# Designing a minibinder for a YicC-like C-terminal domain

A protein surface that mixes hydrophobic and charged side chains poses a double problem. Covering its nonpolar groups releases water favorably, but covering a charge costs energy unless a suitable partner replaces that water. The largely helical site studied here was such a surface. It belonged to an endoribonuclease YicC-like C-terminal domain-containing protein from a Verrucomicrobiota bacterium.

Target sequence: MAGDRPRAAHRARRSNQREREGKHLAKDLIHRLKAIRKNLKEVRALHPDVIKKYRASLLDRIQKAGLPIASDDERLLKEISFFADRADVSEELTRLESHLAQFAHHLRRNEPVGRALEFITQEIFRELNTLGAKANDAAISQRIVACKAELEKIREQVQNLE

Starting minibinder, 75 residues: MNDEEYEAAIEELREEIREAARELRQIGPDSPERRGIRSRLLPLMIALARVEDDYQAFQRRRQQDEEDAWRWRWR

This is the structural model for those sequences.
């Protein structure tokens, strides 16, 4: 008759230990999400310079070929507009912020987390890859690499939550 | 496209640009024919800028994919 109390106490101690480990892990994950957000804020700040650099580079090539053209030449403006559309990362940044908020929401609600967080992590990774493919700037690429490094650590911790 | 196809397209555009630029130097600054050559040269330079930008993006994406495959070892 003595078996029930020792077993119940043993299970209760394991449940409390997992709860403490989950709270510590959630705090660490939130901290890494903030690091990703910081890098994405820098990407957003750097992005207007990419278009300016492309325009300046194109004008420089035209000048070196001996073709002084007006900076408001219609063909030049159309090309810069086309480049700006191709290089536009606004949707990726918006989706990334949405995914990061969704991730943080699951952590705060203490819901069943393993597969949901792993799915969101994969979506963040996909958006970072798309952002990297559109990046035409070394500083932006470095920020994306930093985001992926943080995300890799998040993925490892999420896999431990099973 | 692959590296060889990009490099060939870039070299072809560069050669067309060099040819047009050579023509422009031979005509002189007051010739009425300068407008025609300029009309060909500017689109070529825009096309080259696009292909060079596309090639850099392709190389950057491929480098990222190779690093990601190494890091993210999917099971």

Every structure and binding effect described here is a computational prediction, not a measurement.

The binder met the target mainly through its second helix, followed by a short terminal loop. Each variant was built from and compared with the best design so far, called the template.

## I46K

Introduced into this binder, I46K was a predicted setback for binding. The binder's Ile46 had packed against the target's Arg75 and Glu79, whereas the lysine variant could not be placed reliably. Charged residues have nonpolar stems, and isoleucine probably suited these better than a lysine did, despite the acid nearby. The template stayed unchanged.

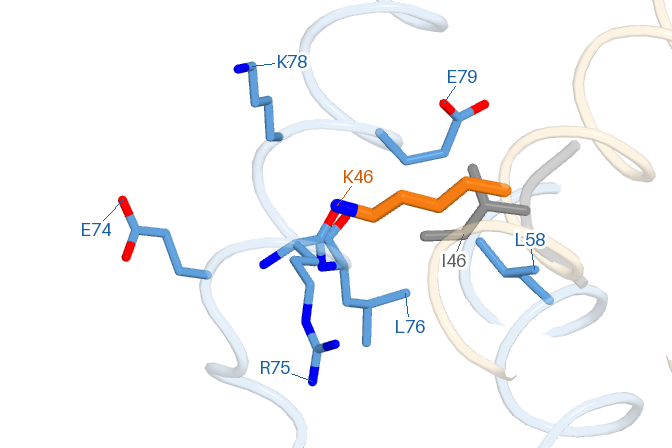
I46K laid onto the earlier pose near the target's Arg75 and Glu79, with the old side chain gray, the new one orange and target residues blue. Each close-up shows one of several predicted models, with close polar atoms joined by dashes; the text counts only contacts that most of the models share.

## R71Y

When introduced into the binder, R71Y had essentially no effect on predicted binding. The binder's Arg71 only grazed the target's Glu152, and tyrosine did the same. So marginal a contact apparently made a positive charge and an aromatic ring interchangeable. The edit was not kept.

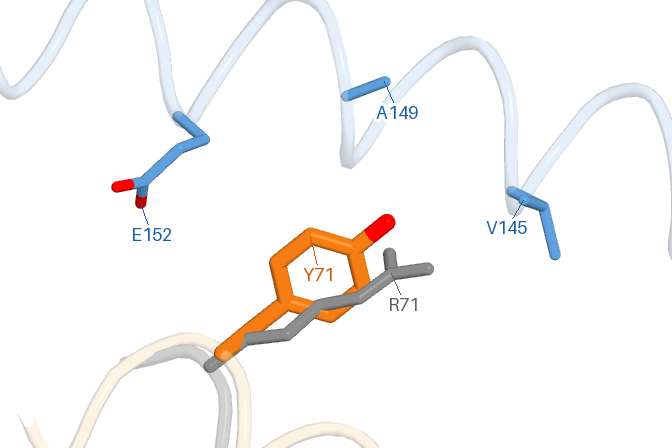
R71Y with the target's Val145, Ala149 and Glu152.

## L42S

Given L42S, the model expected greatly diminished binding. The binder's Leu42 had rested on the target's Ile62, Ile69 and Arg75; with serine, no dependable arrangement of the complex emerged. A small hydroxyl side chain probably left the isoleucines uncovered, forfeiting the benefit of hydrophobic burial. Leucine stayed.

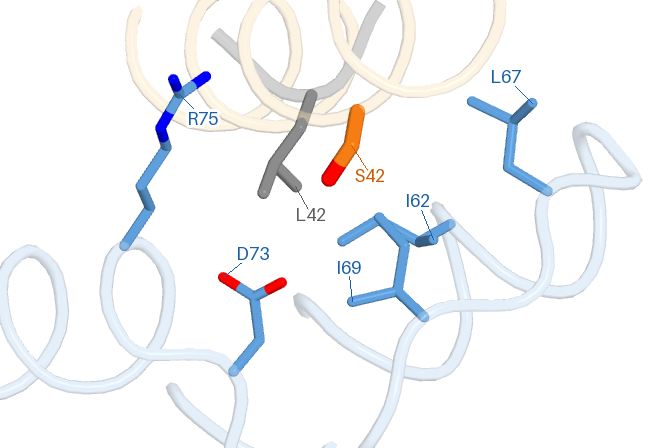
L42S with the target's Ile62, Leu67, Ile69 and Arg75.

## I46V + D68H

Next to the template, the I46V + D68H variant was predicted to bind far worse, and its position on the target was uncertain. Valine shortened the binder side chain that had lain against the target's Arg75 and Glu79. Histidine replaced the binder's Asp68, which had packed on the target's Phe125 and Lys148 and formed a salt bridge with that lysine. Either loss could have mattered, and both edits were discarded.

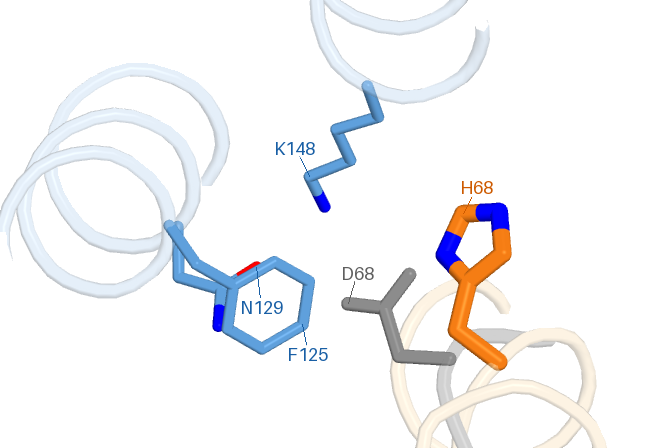
D68H laid onto the earlier pose near the target's Phe125, Asn129 and Lys148.

## R50A

R50A was a setback for computed binding. The binder's Arg50 had formed a salt bridge with the target's Glu79 while packing against that residue and Phe82. The alanine variant had no trustworthy placement. A methyl group presumably could supply neither a polar partner for the acid nor enough surface for the ring, and the template kept arginine.

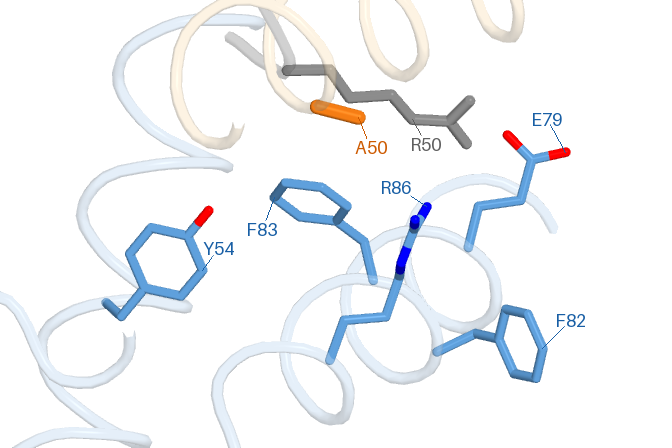
R50A with the target's Tyr54, Glu79, Phe82 and Arg86.

## R71H

In this binder, R71H left predicted binding about the same. Where the binder's arginine had brushed the target's Glu152, histidine packed against it, and the residue's backbone formed a hydrogen bond with the target's Arg155. These additions brought no clear benefit, suggesting again that position 71 was tolerant. The edit was not adopted.

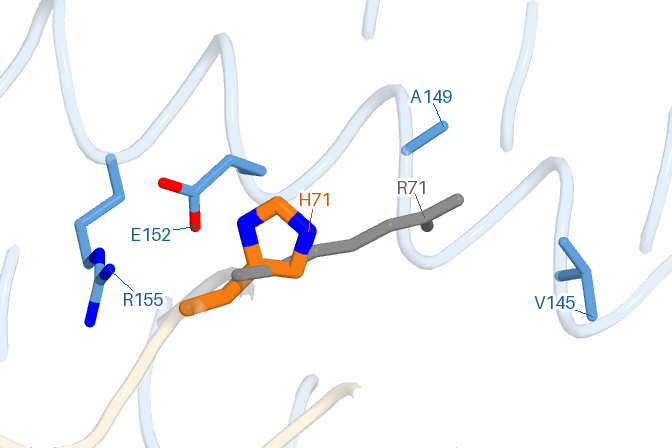
R71H with the target's Glu152 and Arg155.

## L42K

With L42K, the model expected much weaker binding. The packing of the binder's Leu42 on the target's Ile62, Ile69 and Arg75 gave way to a complex with no reliable geometry. Lysine has the length that serine lacked, but its charge was probably unwelcome beside isoleucines and an arginine. Leucine was retained.

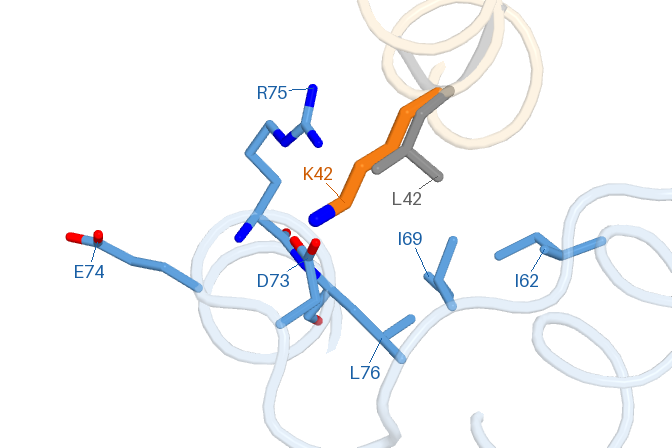
L42K laid onto the earlier pose near the target's Ile62, Ile69 and Arg75.

## D53A

Compared with the template, the D53A variant bound better in the prediction. The binder's Asp53 had packed on the target's Tyr54 and Phe83, with a salt bridge to Arg86 and a hydrogen bond to Asn136. Alanine made only glancing contact with those rings and Asn136, while the binder's Ala49 settled against the target's Tyr54.

Stripping water from a carboxylate beside aromatic rings may have cost more than its polar bonds repaid. Alanine also favors a helix more than aspartate does. This variant became the template.

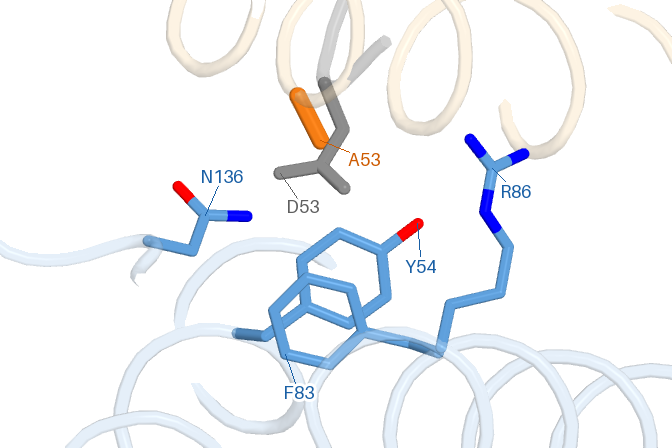
D53A with the target's Tyr54, Phe83, Arg86 and Asn136.

## I46M + E67D

Introduced together, I46M + E67D were a predicted setback for binding. The binder's Met46 kept isoleucine's contacts with the target's Arg75 and Glu79 and also reached Leu58, Ile62 and Leu76. Its Asp67 lost the faint contact that glutamate had made with the target's Val145, and its Ala49 left the target's Tyr54.

Methionine's flexibility or aspartate's poorer helix propensity might have been responsible, but the effects could not be separated. Wider contact did not ensure a better design, and neither edit was kept.

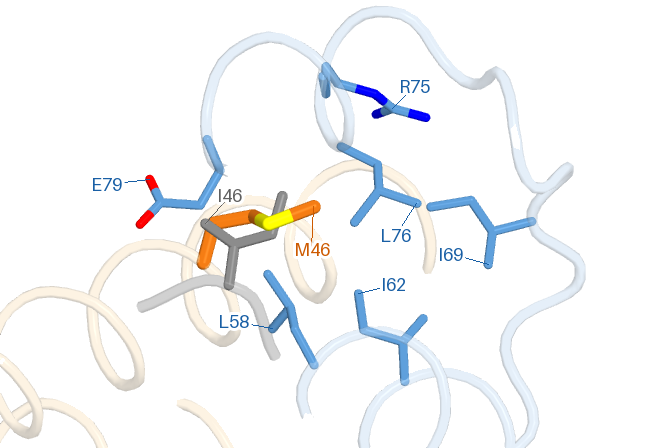
I46M with the target's Leu58, Ile62, Arg75, Leu76 and Glu79.

## E52D

When introduced into the template, E52D impaired modelled binding. Both acids at binder position 52 formed a salt bridge with the target's Arg61, although the binder's Gln64 lost its packing on the target's Gly132. The local contacts did not explain the result. Possibly the shorter aspartate held the bridge at some cost to the helix or its placement. Glutamate stayed.

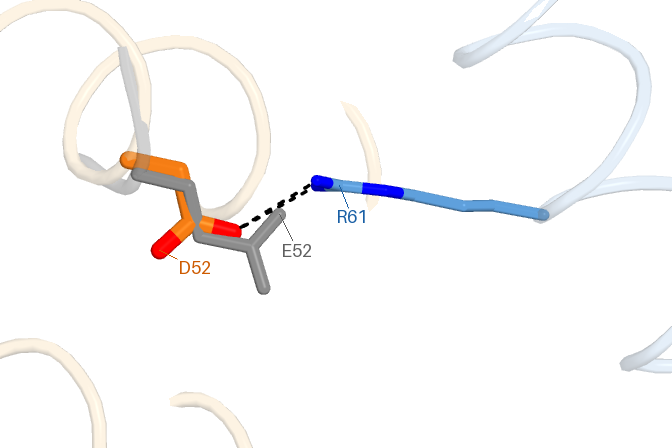
E52D with the target's Arg61.

## R60K

Given R60K, the model expected diminished binding. In the template, the binder's Arg60 packed against the target's Asn136 and hydrogen-bonded to it. Lysine merely skimmed the target's Asn136, Asp137 and Ser141. The binder's Gln64 also left the target's Gly132, and its Arg71 lost a salt bridge that this template made with the target's Glu152. Since the charge was preserved, arginine's reach and broad hydrogen-bonding head probably mattered. The edit was dropped.

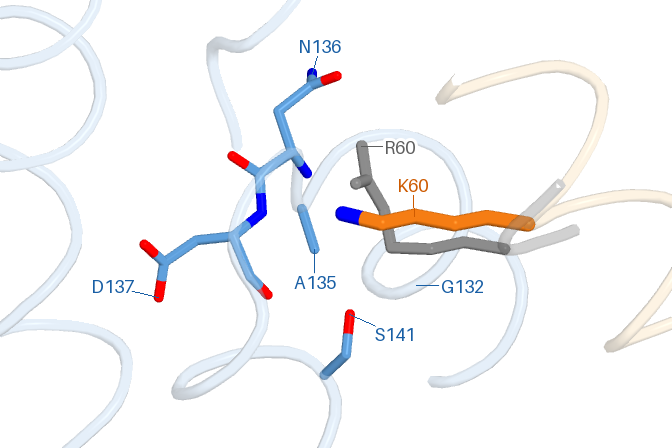
R60K with the target's Asn136, Asp137 and Ser141.

## R50K

Next to the template, the R50K variant was predicted to bind worse. Lysine kept the salt bridge to the target's Glu79 and packed on that residue, but lost arginine's contact with Phe82. Elsewhere, the binder's Met45 gained contact with the target's Leu67, and its Arg71 lost the bridge to the target's Glu152. Charge alone appeared insufficient at position 50, where a flat group may better suit the aromatic ring. The template was unchanged.

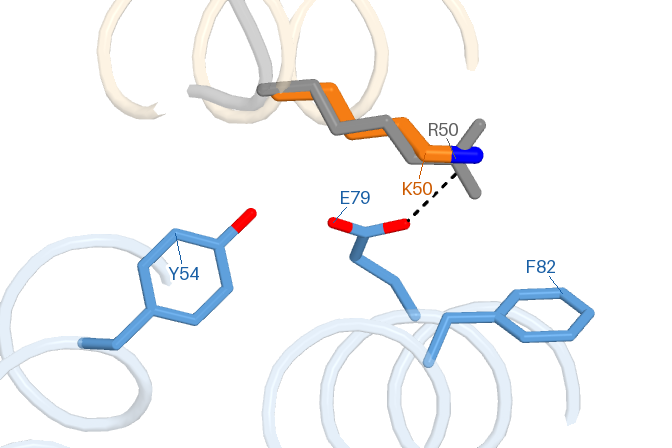
R50K with the target's Tyr54, Glu79 and Phe82.

## A57M

A57M was an improvement for predicted binding. The binder's Ala57 had hardly reached the target's Ala133, whereas methionine packed against Asn136. Nearby, the binder's Ala53 backbone hydrogen-bonded to the target's Asn136, its Arg60 packed on the target's Asp137, and its Asp68 hydrogen-bonded to the target's Asn129. The longer side chain probably filled unused space and helped seat this stretch of helix. The variant became the template, now carrying D53A + A57M.

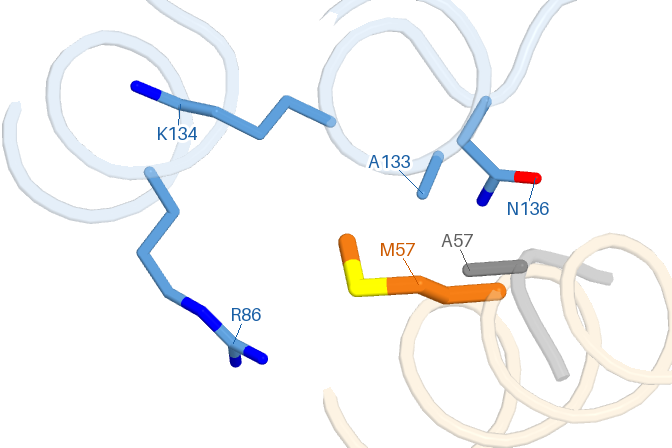
A57M with the target's Arg86, Ala133, Lys134 and Asn136.

## A49G

When introduced into this template, A49G severely impaired computed binding. The binder's Ala49 had packed on the target's Tyr54, but glycine was left at the fringe of Tyr54 and Arg61. Farther along, the binder's Trp72 lost contact with the target's Leu151 and Glu152. Removing the methyl group probably opened a gap and loosened the helix, which could account for the distant changes. Alanine stayed.

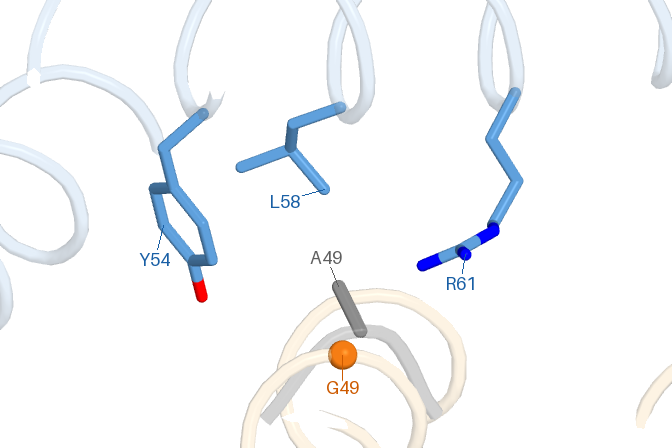
A49G with the target's Tyr54, Leu58 and Arg61.

## P43L + R50H

Given P43L + R50H, the model expected improved binding. The binder's Pro43 had made no consistent target contact, while leucine packed on the target's Arg75. The binder's His50 replaced arginine's salt bridge to the target's Glu79 with a hydrogen bond, and packed on both Glu79 and Phe82. The binder's Ser39 gained a hydrogen bond to the target's Arg75 and its Met57 reached the target's Arg86, although its Ala53 lost the backbone bond to the target's Asn136.

Replacing proline may have regularized the helix, and histidine offered a flat, polar group as arginine had. Neither edit was tested alone, so the credit belonged to the pair. Both entered the template.

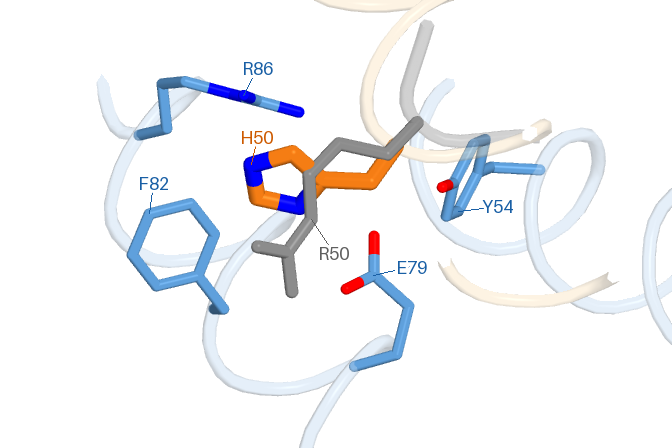
R50H with the target's Tyr54, Glu79, Phe82 and Arg86.

## L42K on the updated template

Relative to this template, the L42K variant was predicted to bind far worse. This time the complex could be modelled. The binder's Lys42 gave up leucine's packing on the target's Ile62, Ile69 and Arg75, instead touching Leu67 and hydrogen-bonding to the Pro68 backbone. Its charge lay close to the like charge of the target's Arg75.

The terminal loop also changed, with the binder's Trp72 leaving the target's Phe125 and Arg155. Lost hydrophobic burial and charge repulsion were the likely causes of the decline, and leucine again stayed.

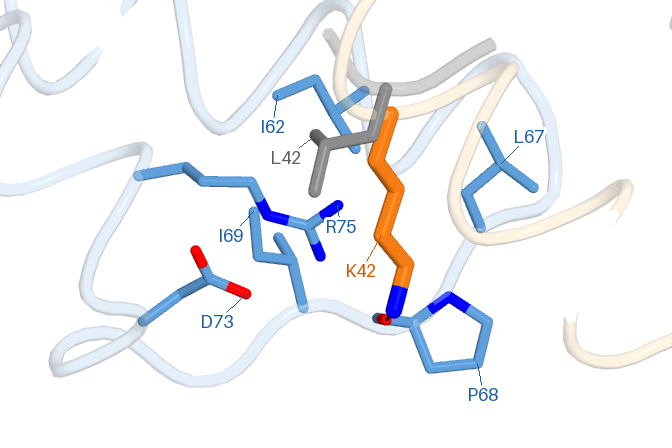
L42K with the target's Ile62, Leu67, Pro68, Ile69 and Arg75.

## S39H

Introduced into the template, S39H was a neutral change for predicted binding. Histidine preserved serine's hydrogen bond to the target's Arg75 and added packing against it. The binder's Trp72 gained a backbone hydrogen bond to the target's Arg155, while its Trp74 lost contact with that residue. Either polar side chain seemed adequate at position 39, and serine remained.

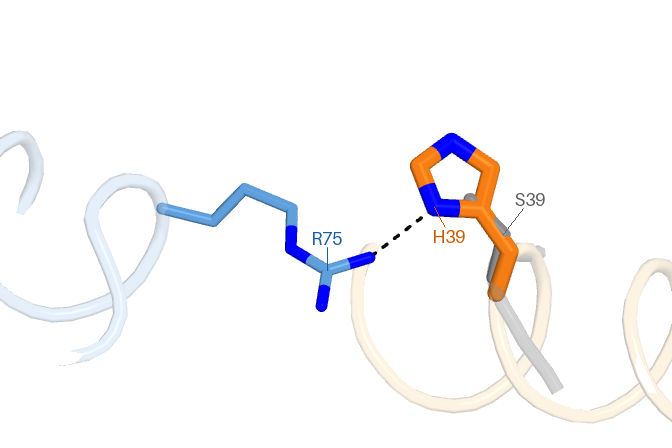
S39H with the target's Arg75.

## Q64D

In the model, Q64D had no appreciable effect on binding. Like the binder's Gln64, aspartate packed on the target's Asn129, and it added a salt bridge to Lys148. The binder's His50 also gained a hydrogen bond to the target's Arg86, and its Trp74 reached the target's Glu118 and Gln159. The contacts did not explain the lack of gain, though desolvating the new charge may have offset it. The edit was not kept.

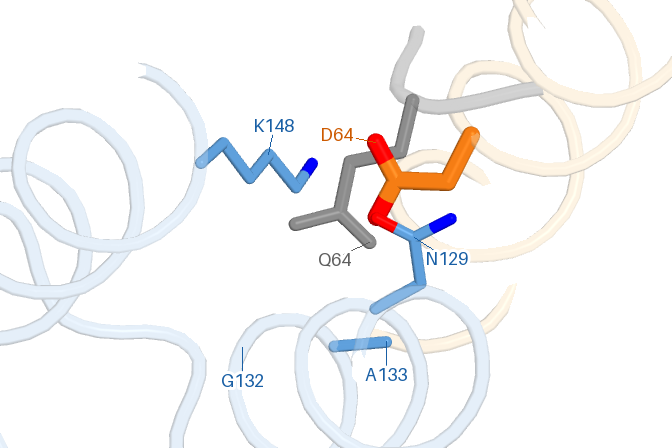
Q64D with the target's Asn129, Gly132, Ala133 and Lys148.

## L42I + W72H

Given L42I + W72H, the model expected roughly unaltered binding. The binder's Ile42 kept contact with the target's Ile62 and Arg75 and exchanged Ile69 for Leu67. The binder's Trp72 had packed on the target's Thr121, Phe125, Leu151, Glu152 and Arg155, but histidine made no lasting contact. The binder's Gln64 gained a hydrogen bond to the target's Lys148.

Isoleucine plausibly preserved the hydrophobic fit. The tryptophan may have mattered less than its broad contact suggested, although opposing effects of the edits could not be excluded. The template was retained.

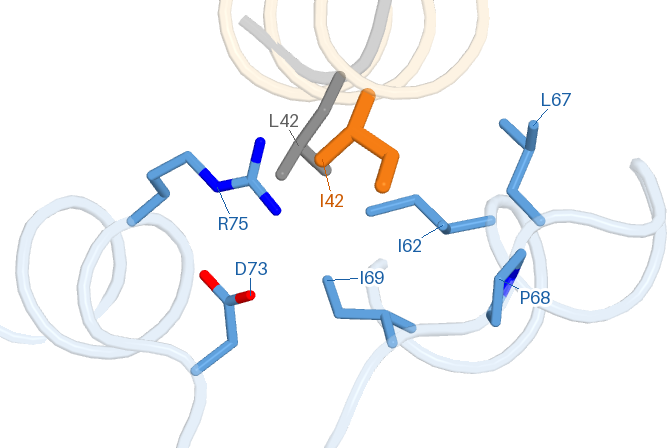
L42I with the target's Ile62, Leu67, Ile69 and Arg75.

## The final design

The best design overall carried P43L + R50H + D53A + A57M. It was predicted to bind far better than the starting design, with a confidently modelled interface.

Final sequence: MNDEEYEAAIEELREEIREAARELRQIGPDSPERRGIRSRLLLLMIALAHVEADYQMFQRRRQQDEEDAWRWRWR

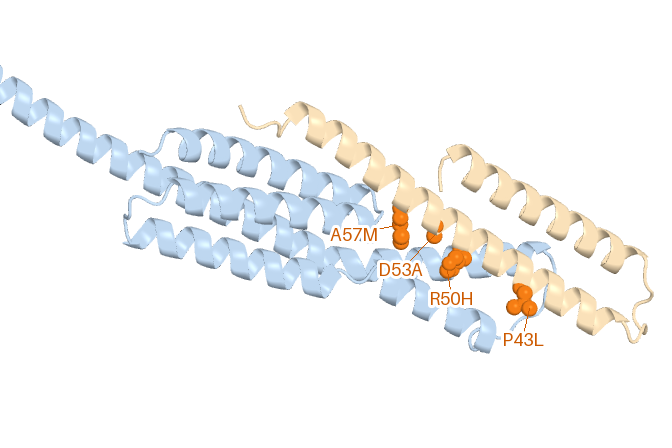
The final complex, with the target pale blue, the binder pale orange and the side chains that differ from the start shown as orange spheres.

## What the target wanted from a binder

The predictions favored a helix with a hydrophobic face over the target's Ile62, Leu67 and Ile69 and the stem of Arg75. Binder position 42 called for a branched nonpolar residue, either leucine or apparently isoleucine, with Leu41 and Met45 packing nearby. Isoleucine remained the best choice at binder position 46, although valine and methionine appeared only alongside other edits.

Near the target's Tyr54 and Phe83, the predictions favored alanine at binder positions 49 and 53, followed by a longer methionine at 57 reaching toward the target's Arg86 and Asn136. Binder position 50 seemed to suit a flat, polar group touching both the target's Glu79 and Phe82, and histidine there did best in combination with Leu43.

Among the binder's charged residues, Glu52 was preferred opposite the target's Arg61, and Arg60 beside the target's Asn136. The binder's Asp68 paired with the target's Lys148, but its contribution was never isolated. Binder positions 39, 64 and 71 tolerated the substitutions tried, and the need for Trp72 remained doubtful.

The choices to avoid in the binder were serine or lysine at 42, lysine at 46, glycine at 49, alanine or lysine at 50, aspartate at 52 or 53, and lysine at 60. Throughout, the predictions favored a side chain whose shape suited its surroundings over one that merely preserved a charge or added a contact.